# Nanobody mutants against UPF0147 protein Ta0600

Target, UPF0147 protein Ta0600: MVRVDQNLFNEVMYLLDELSQDITVPKNVRKVAQDSKAKLSQENESLDLRCATVLSMLDEMANDPNVPAHGRTDLYTIISKLEALSKS

Starting nanobody, numbered sequentially along the chain: AVQLQASGGGFVQPGGSLRLSCAASGPTFGLPAVGWFRQAPGKEREFVSAINVFEDSTYYADSVKGRFTISRDNSKNTVYLQMNSLRAEDTATYYCARLRLFGADNYRNEAEYQVWGQGTQVTVSS

The predicted pose of the binder on its target:
């Protein structure tokens, strides 16, 4: 049985928290980061479902042309780690 | 908002030991990436030590290497700085701060840190 990679999960949560407080990105980016933290914390749903939902939310935000380049880079960093988490 | 609190300071004789604690209120995900800095009166704040659990890394200033040990509690909410063989020049206010992960490349640089707590005073005097 493959265990949830707790270190990777904590890293994803840490990065989302950092993004949610970053005043150099637009409010909608900060809000999606906060909503993603909340969704990943819902232990009543499987990790696979939580990750899929959050991946969809972040991908939609990363495609928004109003997101500044560094914010888009941060979103893709989180997406990459979340994809790795979902495969564990 | 996340707030950090350094504690455990006090008065100690040269050669003695102290253990500082860094704890947080709010969601810190176990304080996995934290740095310690110190500032003596009239001097610039200087790097002491850092830990980044995600990279399995610890760092120390040359002046404290071999005497100080940074560690994290398995409960994930507290980082410790064990200070042994204390010297008069270690006298300072000690601060802990949350290390940013996006783009961070130099753990000695204050600019790589966010969410600074109030400090705790360490006084080493005979």
């Amino acid at each position: 049985m493959v265990r949830v990679d707790q270190n990777l999960f904590n890293e994803v949560m840490y990065l989302l928290d950092e993004l949610s407080q970053d005043i150099t990105v637009p409010k909608n980016v900060r809000k999606v980061a906060q909503d993603s933290k909340a969704k990943l914390s819902q232990e009543n749903e499987s990790l696979d479902l939580r990750c899929a939902t959050v991946l969809s939310m972040l991908d939609e935000m990363a495609n928004d042309p109003n997101v500044p380049a560094h914010g888009r880079t941060d979103l893709y960093t989180i997406i990459s780690k979340l994809e790795a988490l979902s495969k564990s | 908002a996340v707030q950090l609190q350094a504690s455990g300071g006090g008065f100690v004789q040269p050669g003695g030991s102290l253990r500082l604690s860094c704890a947080a209120s709010g969601p810190t995900f176990g304080l996995p990436a934290v740095g310690w800095f110190r500032q003596a009166p009239g001097k610039e704040r200087e790097f002491v030590s850092a830990i980044n659990v995600f990279e399995d890394s610890t760092y120390y200033a040359d002046s404290v290497k071999g005497r100080f040990t940074i560690s994290r509690d398995n409960s994930k909410n507290t980082v410790y700085l064990q200070m042994n063989s204390l010297r008069a020049e270690d006298t300072a206010t000690y601060y802990c701060a949350r290390l940013r992960l996006f783009g961070a490349d130099n753990y000695r640089n204050e600019a790589e840190y966010q969410v600074w707590g109030q400090g705790t005073q360490v006084t080493v005097s005979s």

Every structure and binding outcome here came from prediction, not measurement.

## Phenylalanine 102 to tyrosine

The binder's Phe102, in CDR3, lay against target Leu15, Glu18, Asp74, Thr77 and Ile78, and its backbone hydrogen-bonded to Glu18. Taken on its own, the mutation to tyrosine appeared to strongly disfavor predicted binding.

The mutant could not be placed reliably on the target. The added hydroxyl probably fitted poorly in a snug, partly hydrophobic site. The starting sequence remained the working design.

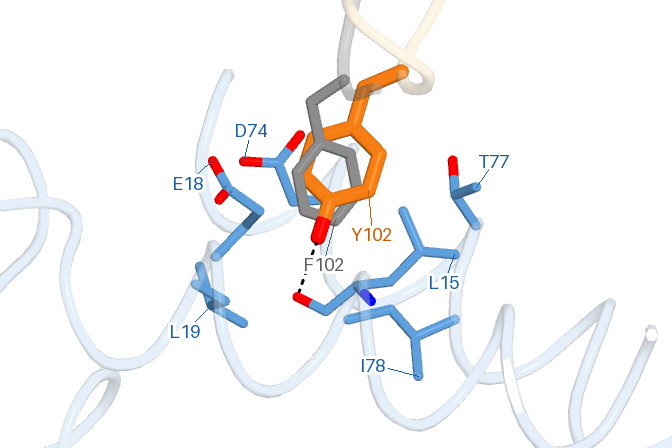
Phenylalanine 102 to tyrosine, with the old side chain gray, the new one orange, and target residues including Leu15, Glu18 and Ile78 blue. Only one of the repeated predictions is pictured each time, with dashes for its possible hydrogen bonds; some don't hold up in repeat predictions, and the text doesn't count them.

## Glycine 103 to alanine

This mutant added a methyl group at Gly103, a CDR3 residue with no lasting contact to the target. The predicted call was reduced binding, so glycine stayed.

No dependable bound arrangement emerged, and contacts did not explain the loss. The loop may need a backbone conformation that glycine adopts more easily than alanine.

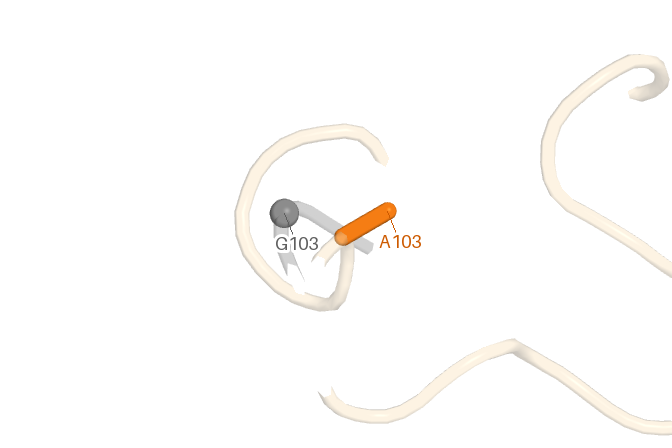
Glycine 103 to alanine, with no target residue near enough to be drawn.

## Phenylalanine 54 to methionine

In CDR2, the binder's Phe54 rested on target Asn10, Glu11 and Tyr14. With methionine there, the binder was predicted to hold the target far more loosely, and the mutation was dropped.

The modelled complex became uncertain. Methionine is hydrophobic too, but its flexible chain probably could not replace the broad, flat face that a ring presents to a helix.

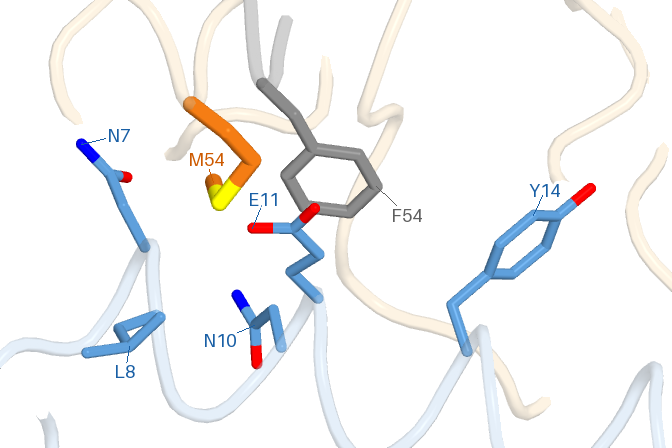
Phenylalanine 54 to methionine, beside target Asn10, Glu11 and Tyr14.

## Phenylalanine 102 to proline

Proline replaced the binder's Phe102, whose ring reached from target Leu15 to Ile78 while its backbone bonded to Glu18. Against the working design, the mutant's predicted binding was judged far worse, and it was set aside.

It had no trustworthy placement. Proline lacks an amide hydrogen, restricts the backbone and has little reach, so it may have cost both the hydrogen bond and the packing.

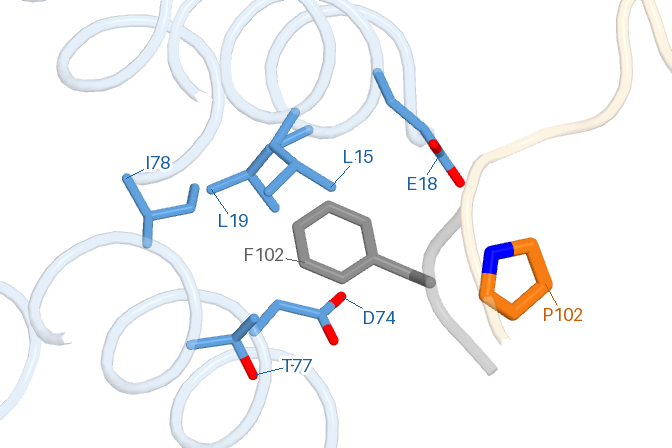
Phenylalanine 102 to proline, overlaid on the earlier pose near target Leu15, Glu18 and Ile78.

## Leucine 101 to arginine

Leu101 in CDR3 touched target Tyr14 and Leu15 and made a backbone hydrogen bond to Glu18. By itself, arginine here appeared to weigh heavily against binding in the prediction, so leucine was kept.

No clear binding mode was found. Although the target is acidic nearby, a long, charged side chain probably suited this nonpolar patch poorly.

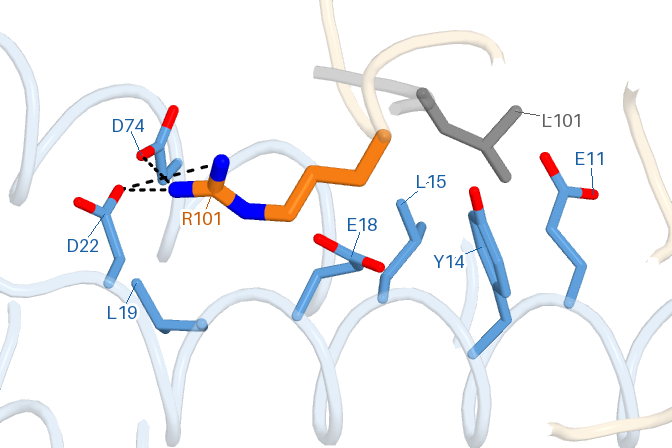
Leucine 101 to arginine, among target Glu11, Tyr14, Leu15 and Glu18.

## Proline 32 to isoleucine

The binder's Pro32, in CDR1, leaned on target Tyr14 and was changed to isoleucine. The prediction called for sharply reduced binding, leaving the working design unchanged.

The mutant's position on the target was unresolved. A bulkier side chain, branched close to the backbone, may have crowded the loop where it met that tyrosine.

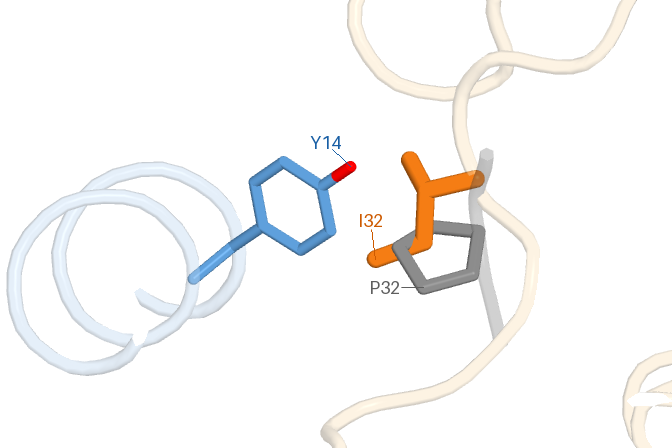
Proline 32 to isoleucine, next to target Tyr14.

## Phenylalanine 102 to leucine

Leucine replaced the binder's Phe102 ring amid target Leu15, Glu18, Asp74, Thr77 and Ile78. This mutant was predicted to bind more tightly and became the working design.

Leu102 kept all those neighbors and the backbone bond to Glu18, and it also reached target Leu19. Elsewhere, binder Ala33 lost its backbone hydrogen bond to target Tyr14. Together with the tyrosine and proline results, this suggested a site that prefers a compact hydrophobic side chain on an ordinary backbone.

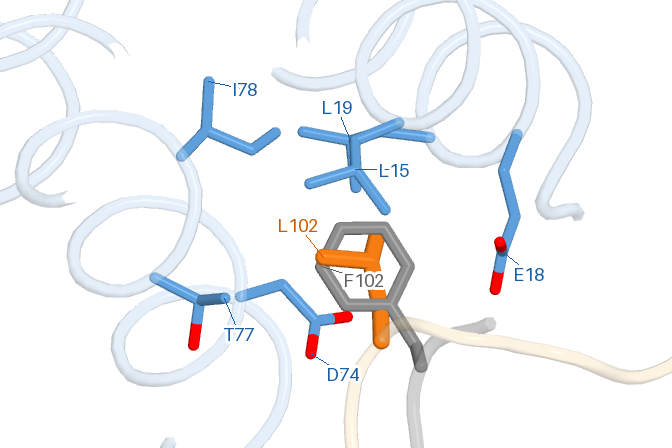
Phenylalanine 102 to leucine, with target Leu15, Glu18, Leu19, Asp74, Thr77 and Ile78.

## Phenylalanine 54 to leucine

The same substitution was made at binder Phe54, which covered target Asn10, Glu11 and Tyr14. Compared with the working design, now carrying Leu102, its computed binding was judged far worse, and Phe54 stayed.

The model settled on no reliable complex. Like methionine, leucine preserved hydrophobicity but removed the ring, suggesting that aromatic shape mattered here. A substitution that suits one site need not suit another.

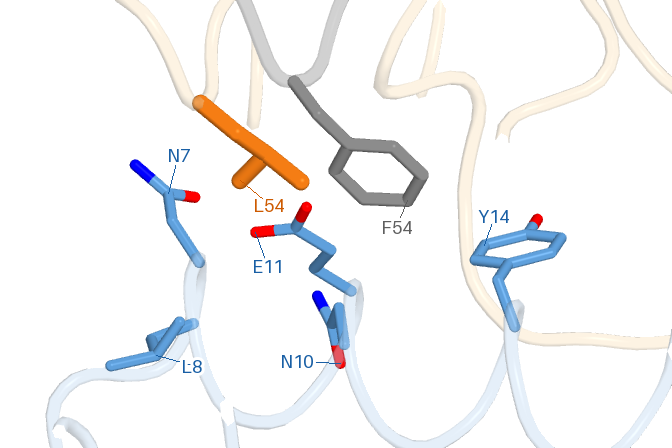
Phenylalanine 54 to leucine, beside target Asn10, Glu11 and Tyr14.

## Arginine 100 to tyrosine

Arg100 in CDR3 lay along target Glu18 and formed a salt bridge with Asp22. Considered alone, tyrosine at this position appeared highly unfavorable for predicted binding and was not kept.

The mutant's contacts could not be assigned with confidence. Tyrosine cannot form a salt bridge, and the loss of a flexible, positive side chain beside two acidic residues was a plausible cause.

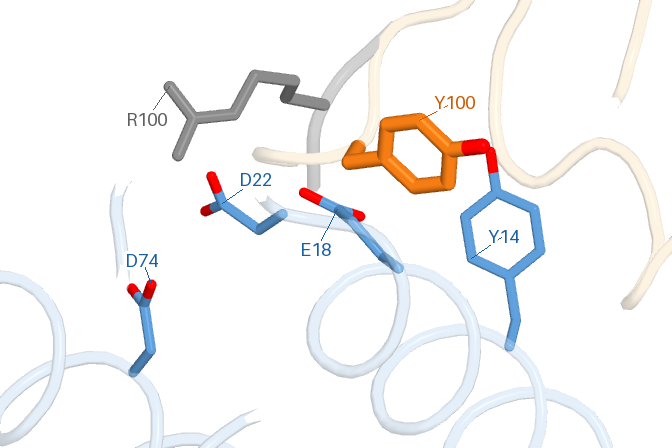
Arginine 100 to tyrosine, overlaid on the earlier pose near target Glu18 and Asp22.

## Leucine 101 to arginine, alongside Leu102

Arginine again replaced binder Leu101, the neighbor of target Tyr14, Leu15 and Glu18, this time with leucine at binder position 102. The predicted call was greatly reduced binding, and Leu101 remained.

Once more there was no convincing placement. The same result in both backgrounds suggested that the difficulty lay with arginine's charge or length at this spot.

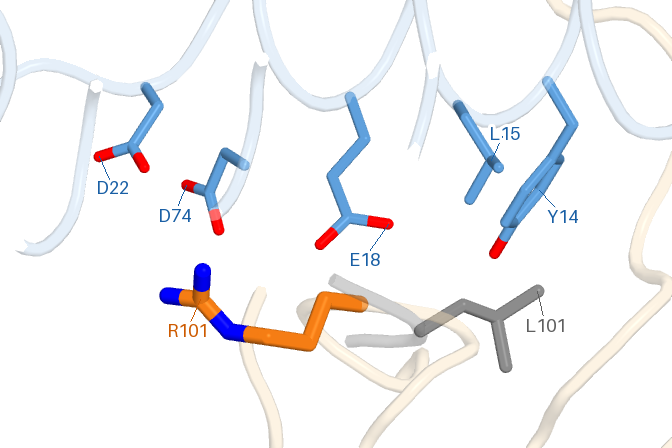
Leucine 101 to arginine, overlaid on the earlier pose near target Tyr14, Leu15 and Glu18.

## Alanine 33 to glutamine

Ala33 in CDR1 only grazed target Tyr14 in the working design. With glutamine in its place, the binder was expected to bind much more loosely, so alanine was retained.

The bound structure was left in doubt. A light contact does not imply spare room, and the longer side chain may have crowded the tyrosine or the binder's own loops.

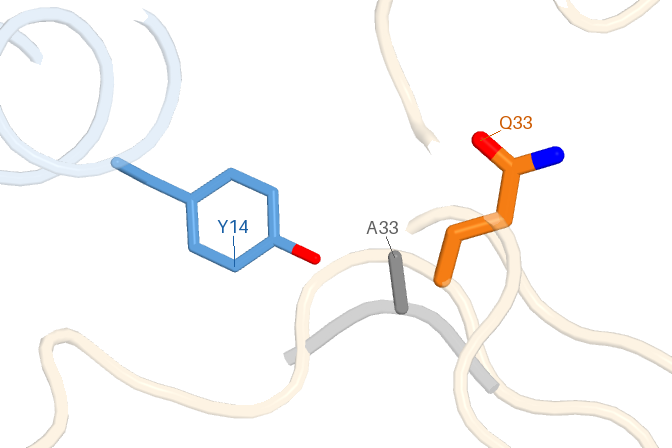
Alanine 33 to glutamine, next to target Tyr14.

## Proline 32 to tryptophan

This mutant put tryptophan where the binder's Pro32 met target Tyr14. Its predicted binding was judged far worse than that of the working design, and it was discarded.

No well-defined complex resulted. As with isoleucine, more hydrophobic bulk brought no benefit, probably because space beside the tyrosine was limited.

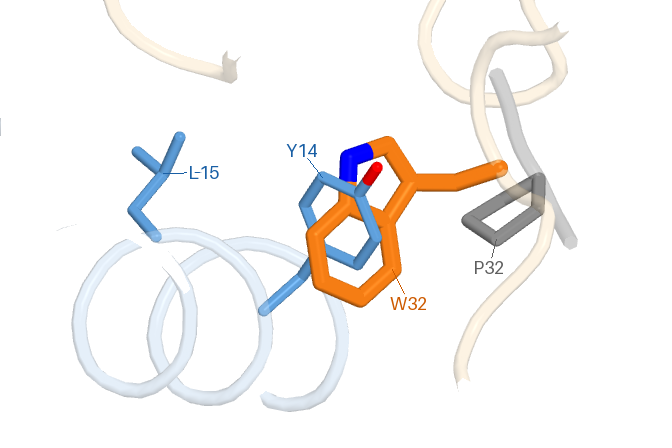
Proline 32 to tryptophan, overlaid on the earlier pose near target Tyr14 and Leu15.

## Phenylalanine 54 to tyrosine

Tyrosine added a hydroxyl to the binder's Phe54 ring, which sat over target Asn10, Glu11 and Tyr14. On its own, the mutation appeared to disfavor computed binding and was not carried forward.

Tyr54 touched only Glu11 on the target. The penalty was smaller than for methionine or leucine, consistent with a need for a ring, but the hydroxyl may have displaced that ring from Asn10 and Tyr14.

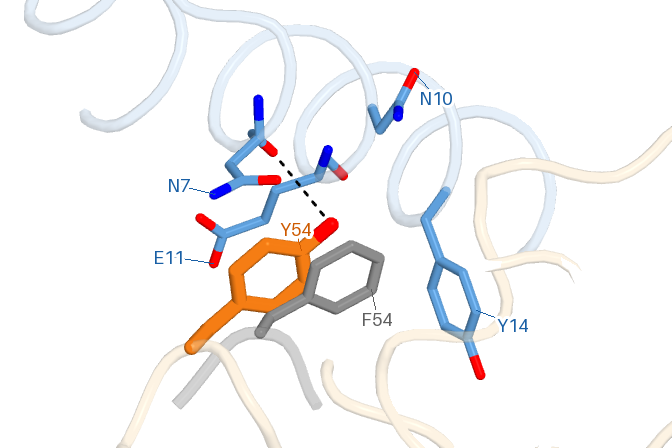
Phenylalanine 54 to tyrosine, with target Asn7, Asn10, Glu11 and Tyr14.

## Proline 32 to aspartate

Aspartate took the place of the binder's Pro32, which rested against target Tyr14. The predicted call was enhanced binding, and Asp32 joined Leu102 in the working design.

Asp32 itself only brushed Tyr14, but binder Ala33 regained its backbone hydrogen bond to that residue. The benefit was probably indirect: a short, polar residue may have relaxed the loop without the bulk of isoleucine or tryptophan.

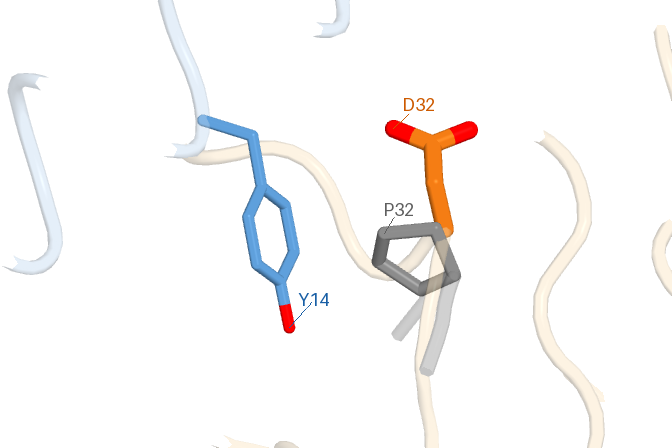
Proline 32 to aspartate, next to target Tyr14.

## Arginine 98 to glutamine

Arg98 in CDR3 lay against target Tyr14 and formed a salt bridge with Asp17. The glutamine mutant was predicted to bind more loosely, so arginine stayed.

Gln98 still contacted Tyr14, but the salt bridge was gone. Because the packing survived, the missing charge pair was the likeliest reason for the decline.

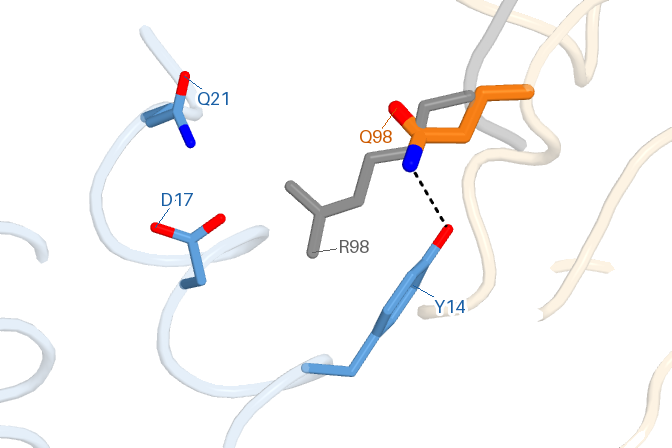
Arginine 98 to glutamine, with target Tyr14, Asp17 and Gln21.

## Phenylalanine 29 to leucine

Phe29 in CDR1 made only a glancing contact with target Asp17 at this stage. When the leucine mutant was compared with the working design, its predicted binding was judged far worse, and phenylalanine was kept.

Leu29 had no consistent target contact, and the binder shifted on the target. So faint a lost contact hardly explained so large an effect. The ring may instead have supported the shape of CDR1.

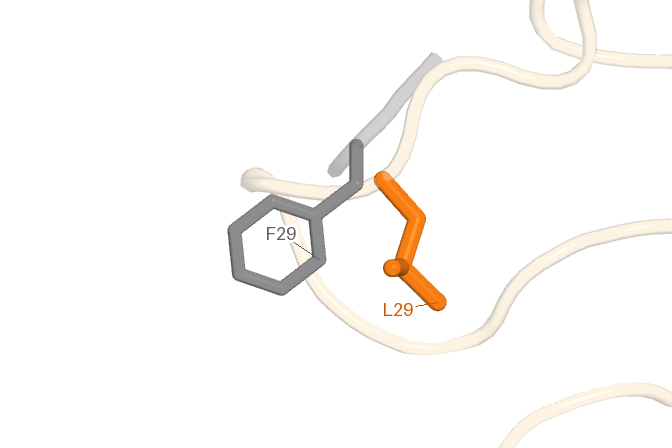
Phenylalanine 29 to leucine, with the old binder overlaid on the new pose and no target residue near enough to be drawn.

## Glutamine 114 to serine

Gln114 in CDR3 touched target Glu18. Taken alone, shortening it to serine appeared to favor predicted binding, and the mutation entered the working design.

Ser114 made no persistent target contact, but binder Arg98 recovered hydrogen bonds to the backbone and side chain of target Tyr14, as seen in the starting design. The smaller residue may have let CDR3 settle more favorably against the helix.

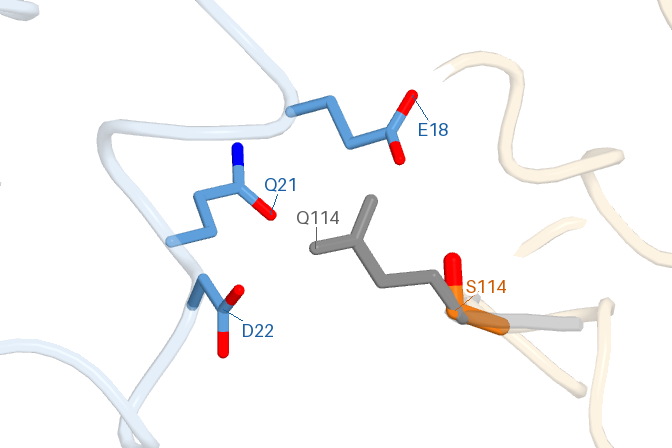
Glutamine 114 to serine, with target Glu18, Gln21 and Asp22.

## The final design and what the target favored

The best design combined proline 32 to aspartate, phenylalanine 102 to leucine and glutamine 114 to serine. Its predicted binding was far better than that of the start, and its interface was modelled with confidence.

Final sequence: AVQLQASGGGFVQPGGSLRLSCAASGPTFGLDAVGWFRQAPGKEREFVSAINVFEDSTYYADSVKGRFTISRDNSKNTVYLQMNSLRAEDTATYYCARLRLLGADNYRNEAEYSVWGQGTQVTVSS

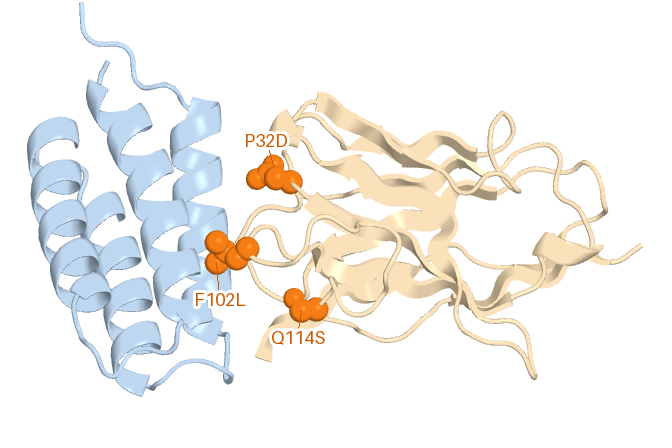
The whole final complex, with the target pale blue, the binder pale orange and the side chains that differ from the start as orange spheres.

The predictions favored a binder that surrounded Tyr14 and Glu18 on the target's helical surface. Binder Ala33 and Leu99 made backbone hydrogen bonds to Tyr14, while binder Leu101 and Leu102 did the same to Glu18.

Among the binder side chains tried, the predictions preferred a plain aromatic ring at 54, leucine at 101 against target Tyr14, and leucine at 102 among target Leu15, Leu19 and Ile78. They also preferred arginine at 98, paired with target Asp17, and at 100, beside target Glu18, although the latter's salt bridge to Asp22 was absent from the final model. Around these, they favored phenylalanine at 29 and small residues at 32, 33, 103 and 114, probably for their effects on loop shape.

They disfavored added bulk at binder positions 32 and 33, loss of the rings at 29 and 54, hydroxyls on the rings at 54 and 102, proline at 102, arginine at 101, and neutral replacements for the arginines facing the target's acidic residues.